# A minibinder against Kaistella TonB

This site on the energy transducer TonB from Kaistella posed a mixed chemical problem: hydrophobic side chains lay among arginines and exposed backbone groups, spread over a short helix, loops and strands. A binder had to cover the nonpolar surface while giving the polar groups partners or access to water.

Target sequence: MKKHFLLFAIIFSLYSCAQRAIKPIELPKRDAILDSQPTEPSFPGGPEAFNNLIRAGVIAENIDCTRNERQVSSIEFVVERDGSITDVKTSGKSSRLNTEALRVVESIRQKWTPGTLNDVNIRFRVHQTFSLVCE

Starting minibinder, 73 residues: MDDDEEYSEEELANLAKNIKFAAEADIELDDRKIFLPYFEKELKKAEKQFKDSEEYKELVKYVEKIKEIIENN

Folding the sequences together gives this model.
Amino acid sequence: MKKHFLLFAIIFSLYSCAQRAIKPIELPKRDAILDSQPTEPSFPGGPEAFNNLIRAGVIAENIDCTRNERQVSSIEFVVERDGSITDVKTSGKSSRLNTEALRVVESIRQKWTPGTLNDVNIRFRVHQTFSLVCE
Amino acid sequence: MDDDEEYSEEELANLAKNIKFAAEADIELDDRKIFLPYFEKELKKAEKQFKDSEEYKELVKYVEKIKEIIENN
Repeated sequence: MKKHFLLFAIIFSLYSCAQRAIKPIELPKRDAILDSQPTEPSFPGGPEAFNNLIRAGVIAENIDCTRNERQVSSIEFVVERDGSITDVKTSGKSSRLNTEALRVVESIRQKWTPGTLNDVNIRFRVHQTFSLVCE
Repeated sequence: MDDDEEYSEEELANLAKNIKFAAEADIELDDRKIFLPYFEKELKKAEKQFKDSEEYKELVKYVEKIKEIIENN
């Protein structure tokens, strides 16, 4: 059996640092303005699918659970241009629910579909009401 | 002589939808700052054709709203 050359000298040349330049967002040409519709961010399955993920992550021992009472937290966060979640804030009557909801939302890795303006992905602040009934 | 950037009524309406969204939706401030000069440029191009129209006047109000949001942050 003959030896094949096989020297893929893939010389990944050493690179000196690919400087990560921060580039400004390049806006589309006028045609995108004329043809594109703006969109808000969305979650697969809609807002209730997102709230169900939060409910699934809540640890009952971390909240003040009273049987059959609805507990509510106002949740807001930024959907980033890549669909990730940042800058999560919660508020409402129950500080323990607010803290627990914050923890759970920050742990969710499933991405949102980002909003768009002129066909460019945007950073959009989402506001949602989260509720659960204990037990 | 002739302006190659004339807008149709439909094109102005679509520009209006994007400007209105940028003014009314809860878009983060840094994106508002990026889009504002672009909208000002497009609005100035449309002025020659449409300055007396109600659609154009409404766009001017929305661009001013975007400016106010940026200034009041």

All structures and binding effects described here were computed, not measured. Each mutant of the binder was made from, and compared with, the best design so far.

## The central loop, helix 1 and the N-terminal tail

In terms of predicted binding, mutating isoleucine 27 to tryptophan made the binder far inferior to the starting design. In the binder's central loop, Ile27 had rested on target Ile122. Tryptophan also reached target Leu117 and Phe124, but binder Asp26 stopped packing against target Arg125, suggesting that the large ring crowded the loop.

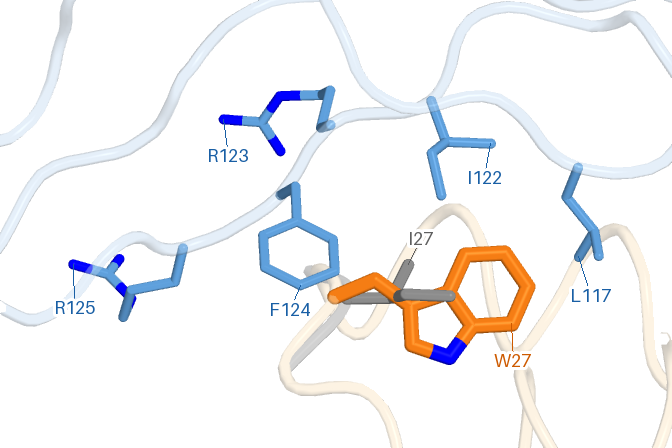
Isoleucine 27 to tryptophan, with the old side chain gray, the new one orange, and target residues including Leu117, Ile122 and Phe124 blue. Dashes in these pictures mark polar contacts in a single prediction; the text counts only contacts that most of the models share.

When glutamate 5 was mutated to aspartate, the computed verdict for binding was essentially no change. Either acid at this tail position only grazed target Arg30.

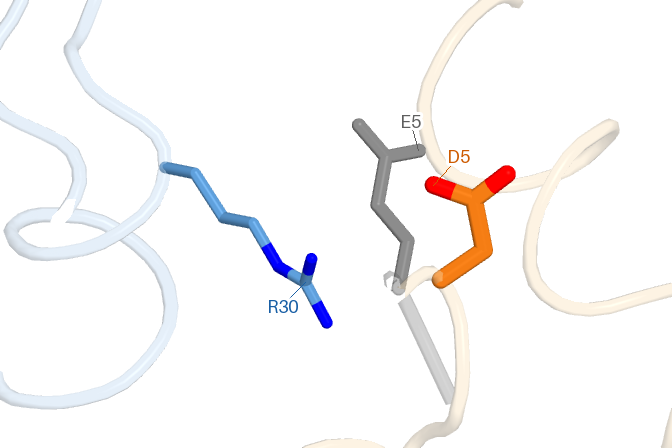
Glutamate 5 to aspartate near target Arg30, with the old binder overlaid on the new pose.

The phenylalanine 21 to leucine mutant was predicted to be affinity-reducing. From helix 1, the ring had spanned target Pro38, Thr39, Glu40, Ile122 and Phe124. Leucine reached only Pro38 and Leu117 of the target, and was probably too small for this broad patch.

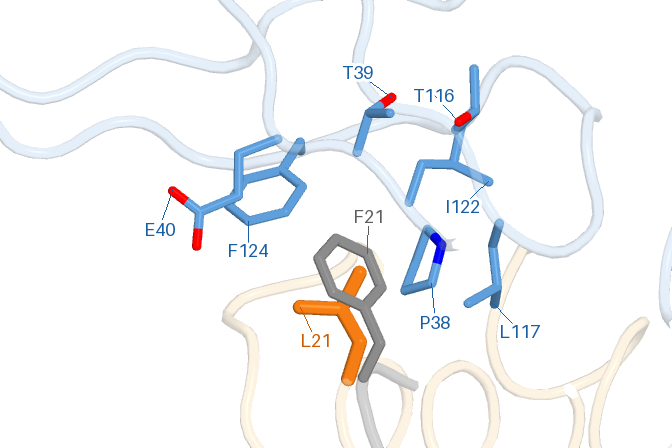
Phenylalanine 21 to leucine beside target Pro38, Thr39, Glu40, Leu117 and Phe124.

Mutating isoleucine 27 to valine appeared to leave predicted affinity higher, and the change was kept. Valine retained target Ile122 and added Phe124, while binder Ala22 and Asp26 gained packing. Hydrogen bonds to target Ile33 and His127 were lost, as was the contact of binder Phe21 with target Ile122. Taken with the tryptophan result, this suggested that a compact side chain let the loop sit more comfortably.

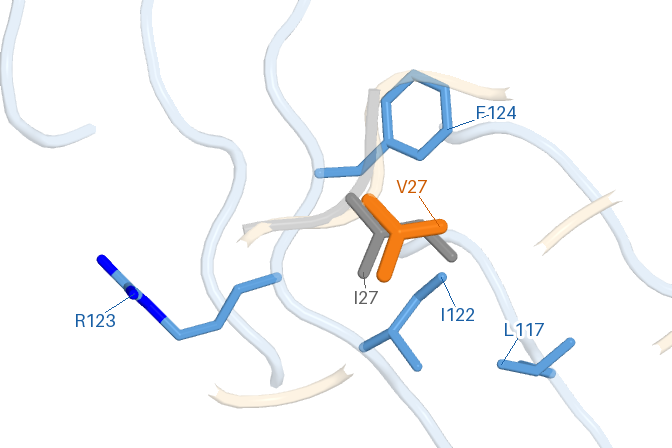
Isoleucine 27 to valine beside target Leu117, Ile122, Arg123 and Phe124.

## Around the target's short helix

For modelled binding, asparagine 18 to leucine together with tyrosine 38 to phenylalanine was superior to the best design so far, and both were carried forward. In helix 1, Leu18 gave up hydrogen bonds to the target backbone at Ser36 and Asn118 but added packing against target Ile33 and Pro38. In helix 2, Phe38 likewise lost backbone hydrogen bonds and extended its packing to target Arg30 and Asn118. Nonpolar burial may have outweighed the lost bonds, though neither mutation was tested alone.

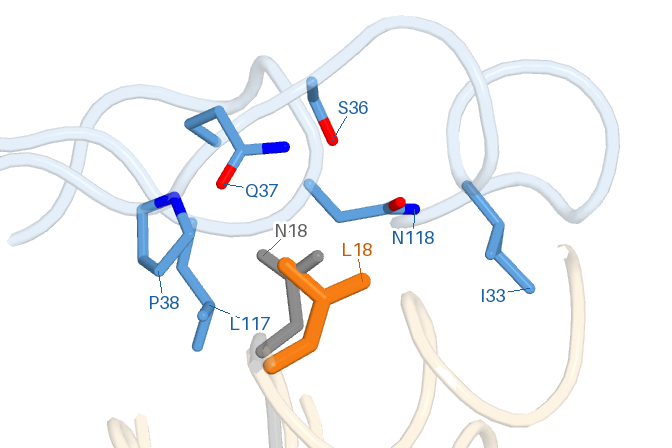
Asparagine 18 to leucine among target Ile33, Ser36, Pro38, Leu117 and Asn118.

With methionine 1 changed to glutamine, the predicted verdict was no real change. Neither residue, at the tip of the binder's tail, made lasting contact with the target.

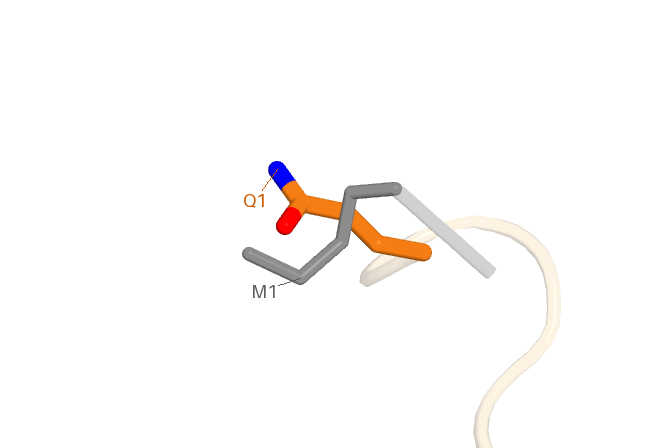
Methionine 1 to glutamine, with no target residue near enough to draw.

The mutant combining tyrosine 7 to proline and leucine 18 to tyrosine was computed to be strongly affinity-reducing. Proline largely gave up the tail's packing against target Arg30. Binder Tyr18 gained hydrogen bonds to target Ala32 and Ser36, but binder Leu15, Phe35 and Phe38 each lost some packing. The larger ring may have displaced its neighbours, or proline may have distorted the tail.

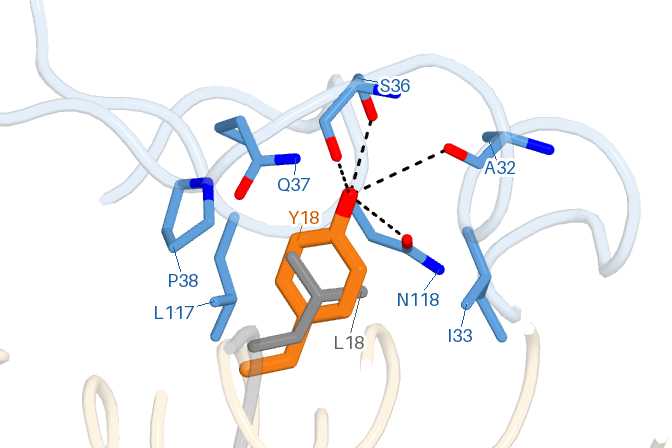
Leucine 18 to tyrosine among target Ala32, Ile33, Ser36, Pro38 and Leu117.

Mutating lysine 45 to glutamate seemed to leave expected affinity where it was. It removed a positive charge on helix 2 near target Arg30, but the glutamate found no stable partner. Any repulsion there had probably been minor.

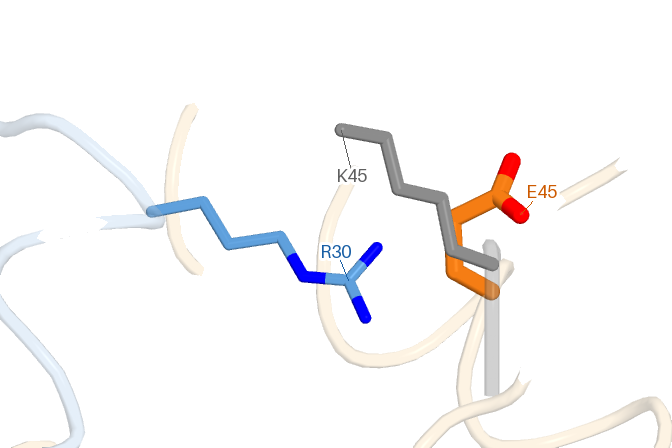
Lysine 45 to glutamate near target Arg30.

In predicted binding, methionine 1 to glutamine, glutamate 42 to glutamine and leucine 59 to alanine together surpassed the best design so far, and all were kept. In helix 2, Gln42 lost the salt bridge to target Arg30 but still lay against it and added target Ile33. Binder Asn14 gained hydrogen bonds to the target backbone at Ile33 and Ser36. Binder Gln1, earlier neutral alone, only brushed the target, and position 59 in helix 3 stayed outside the interface. Gln42 was thus a plausible but unproven source of the gain.

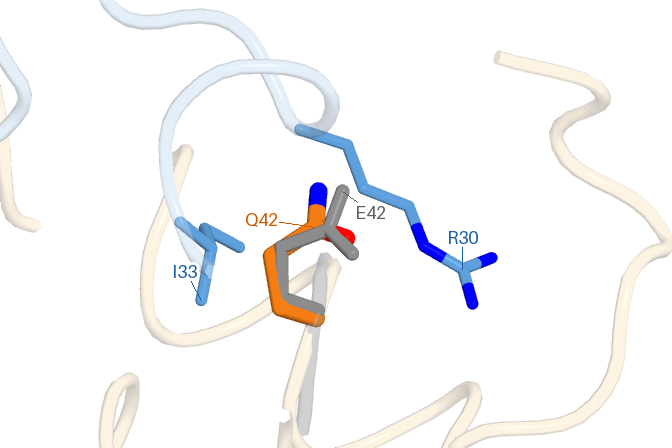
Glutamate 42 to glutamine beside target Arg30 and Ile33.

When phenylalanine 38 to tyrosine and glutamine 42 to leucine were introduced, the computed verdict was impaired binding. Tyrosine formed hydrogen bonds with target Pro28 and Asn118 and shifted toward target Leu27, leaving Lys29, Arg30 and Ile33. Leucine kept target Ile33 but also lost Arg30. Poorer coverage of the target's helix may have been the cause.

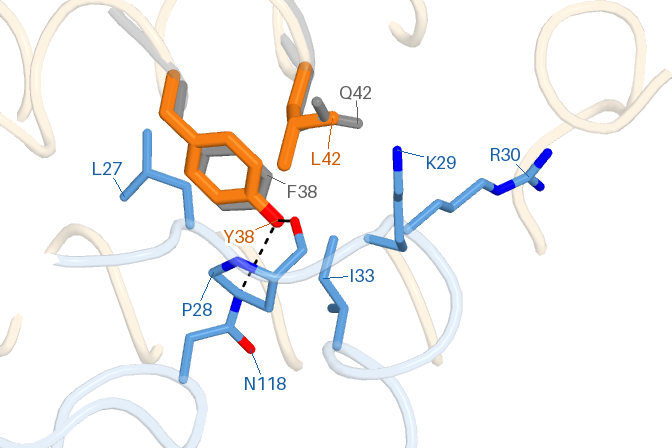
Phenylalanine 38 to tyrosine and glutamine 42 to leucine near target Leu27, Pro28, Arg30, Ile33 and Asn118.

The aspartate 3 to leucine mutant was modelled as affinity-neutral. A backbone hydrogen bond between the tail and target Arg30 disappeared, apparently at little cost.

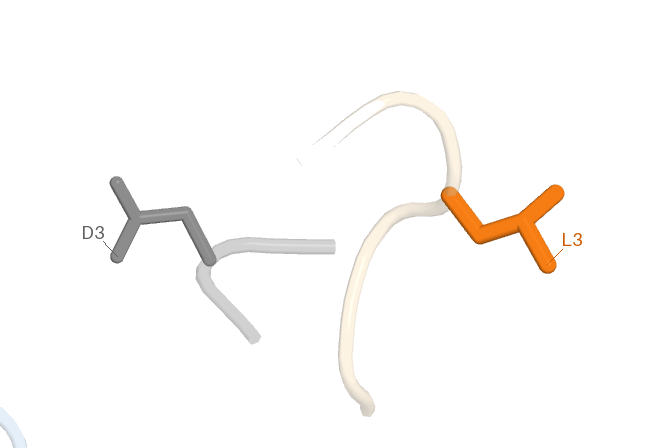
Aspartate 3 to leucine, with the old binder overlaid on the new pose and no target residue in drawing range.

Changing glutamate 6 to alanine appeared to leave predicted affinity about the same. The backbone hydrogen bond to target Arg30 survived, as expected for a bond that did not use the binder's side chain.

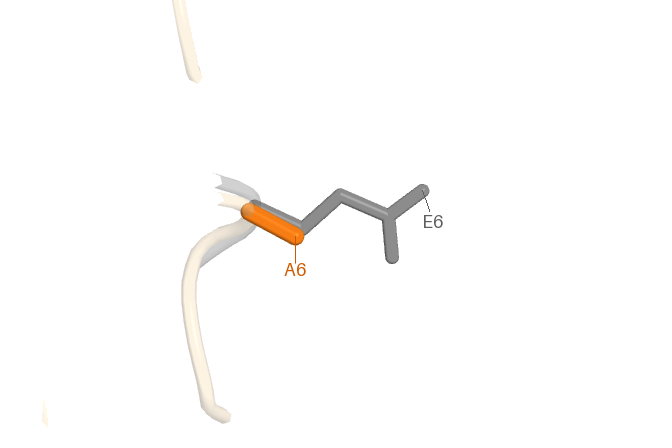
Glutamate 6 to alanine, with no target residue close enough to show.

## The target's strands and neighbouring loops

In terms of computed binding, asparagine 14 to leucine, aspartate 30 to glutamine and aspartate 31 to valine made the binder far inferior to the best design so far. The mutant could not be placed reliably on the target, so its contacts were unknown. Previously, binder Asn14 had hydrogen-bonded to target Ile33, Ser36 and Gln37. At the start of helix 2, Asp30 had paired with target Arg81 and Arg123, and Asp31 with Arg81. Removing these polar anchors together probably explained the loss, but their shares could not be separated.

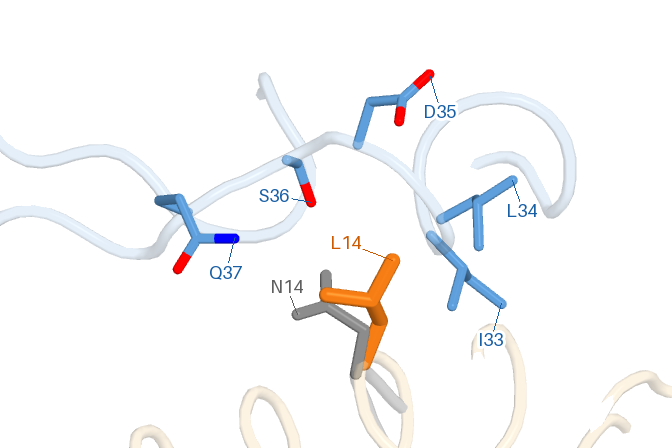
Asparagine 14 to leucine, overlaid on the earlier design's pose beside target Ile33 through Gln37.

With glutamate 28 changed to leucine and phenylalanine 38 to tryptophan, the predicted verdict was weaker binding. In the central loop, leucine preserved the packing and the backbone hydrogen bond to target Arg123, but could not form salt bridges with Arg123 and Arg125. Tryptophan, although larger than phenylalanine, retained only target Pro28 and Ile33. Either loss could have contributed.

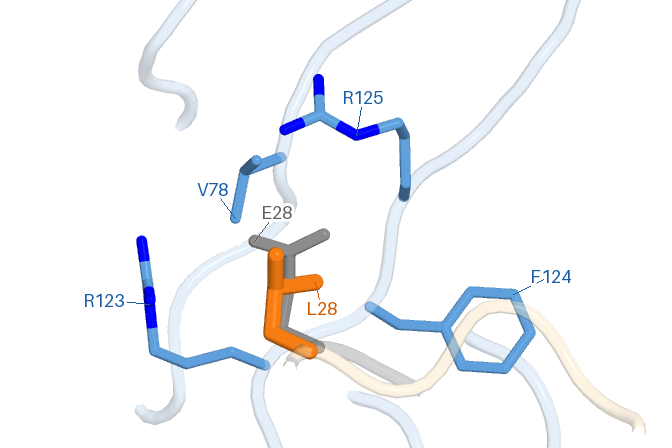
Glutamate 28 to leucine beside target Val78, Arg123, Phe124 and Arg125.

The mutant carrying aspartate 3 to asparagine and phenylalanine 21 to histidine was predicted to be affinity-reducing. Asparagine kept the backbone bond to target Arg30 and added packing there. Histidine held target Pro38 and Leu117 but lost Thr39, Glu40 and Phe124, much as leucine had, making the smaller, more polar ring the likelier cause.

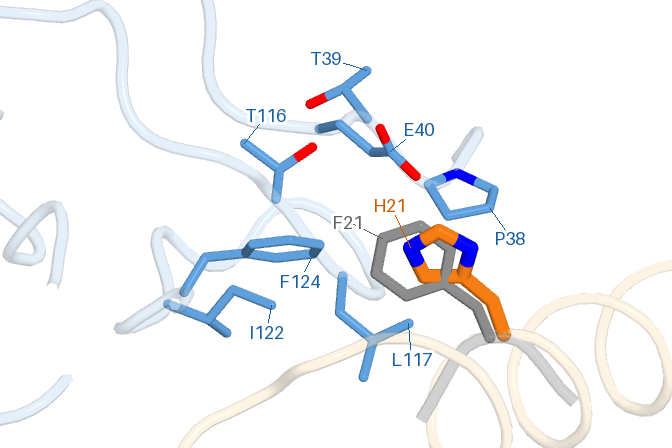
Phenylalanine 21 to histidine beside target Pro38, Thr39, Glu40, Leu117 and Phe124.

Together, aspartate 3 to glutamate, phenylalanine 21 to asparagine and aspartate 31 to glutamate seemed to leave modelled affinity far lower. No trustworthy bound structure emerged. Asparagine presumably could not replace the aromatic surface, and the longer acid at binder position 31 may have been misaligned with target Arg81 and the Arg123 backbone.

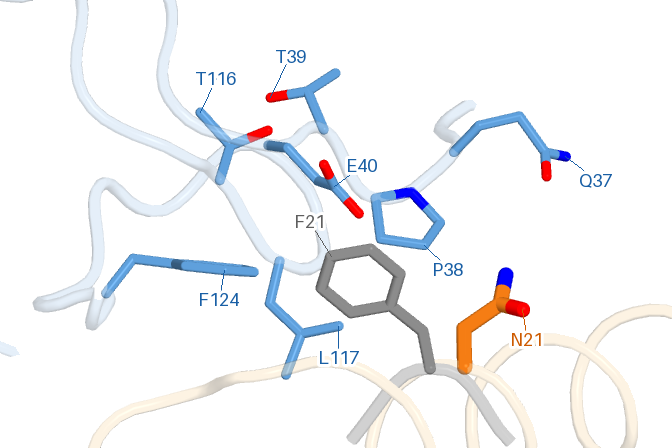
Phenylalanine 21 to asparagine with target Gln37, Pro38, Glu40, Leu117 and Phe124.

For predicted binding, glutamate 6 to alanine with alanine 25 to phenylalanine was on par with the best design so far, and was not kept. The tail retained its backbone bond to target Arg30. In the central loop, Phe25 stayed on target Phe124 and reached Glu40, while binder Asp26 traded packing on target Phe124 for a hydrogen bond to His127. These changes may have offset one another.

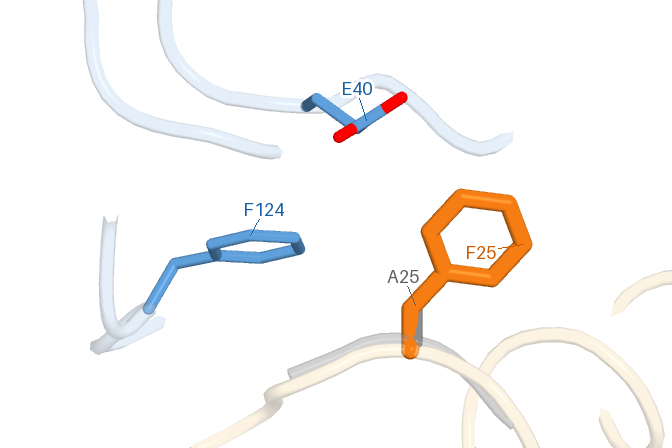
Alanine 25 to phenylalanine beside target Glu40 and Phe124.

## The whole interface

The best design overall differed from the start by carrying Gln1, Leu18, Val27, Phe38, Gln42 and Ala59. It was predicted to bind far better than the starting design, with a confidently modelled interface.

Final sequence: QDDDEEYSEEELANLAKLIKFAAEADVELDDRKIFLPFFEKQLKKAEKQFKDSEEYKEAVKYVEKIKEIIENN

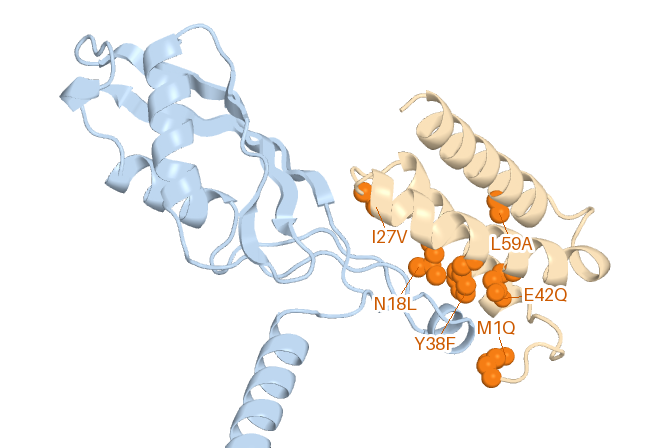
The final complex, with the target pale blue, the binder pale orange and side chains that differ from the start as orange spheres.

The predictions favored a closely fitted hydrophobic core. This meant phenylalanine at binder position 21 across target Pro38 and Phe124, and a compact valine at 27 against target Ile122. Binder Leu18 and Phe38, favored as a pair, covered target Ile33, and neutral Gln42 joined them as part of another combined change. Binder Phe35 lay on target Leu117, Val120 and Ile122 but was never varied.

Around that core, the favored designs kept binder Asn14 for hydrogen bonding and acids at 28, 30 and 31 facing target Arg81, Arg123 and Arg125, although the evidence for these came only from combined mutations. They also kept the central loop's backbone paired with the target strand.

The predictions argued against tryptophan at binder position 27 and smaller side chains at 21. They also disfavored combinations that enlarged 18 or 38 or stripped the polar anchors. Single mutations at tail positions 1, 3, 5 and 6, or at position 45, made little predicted difference.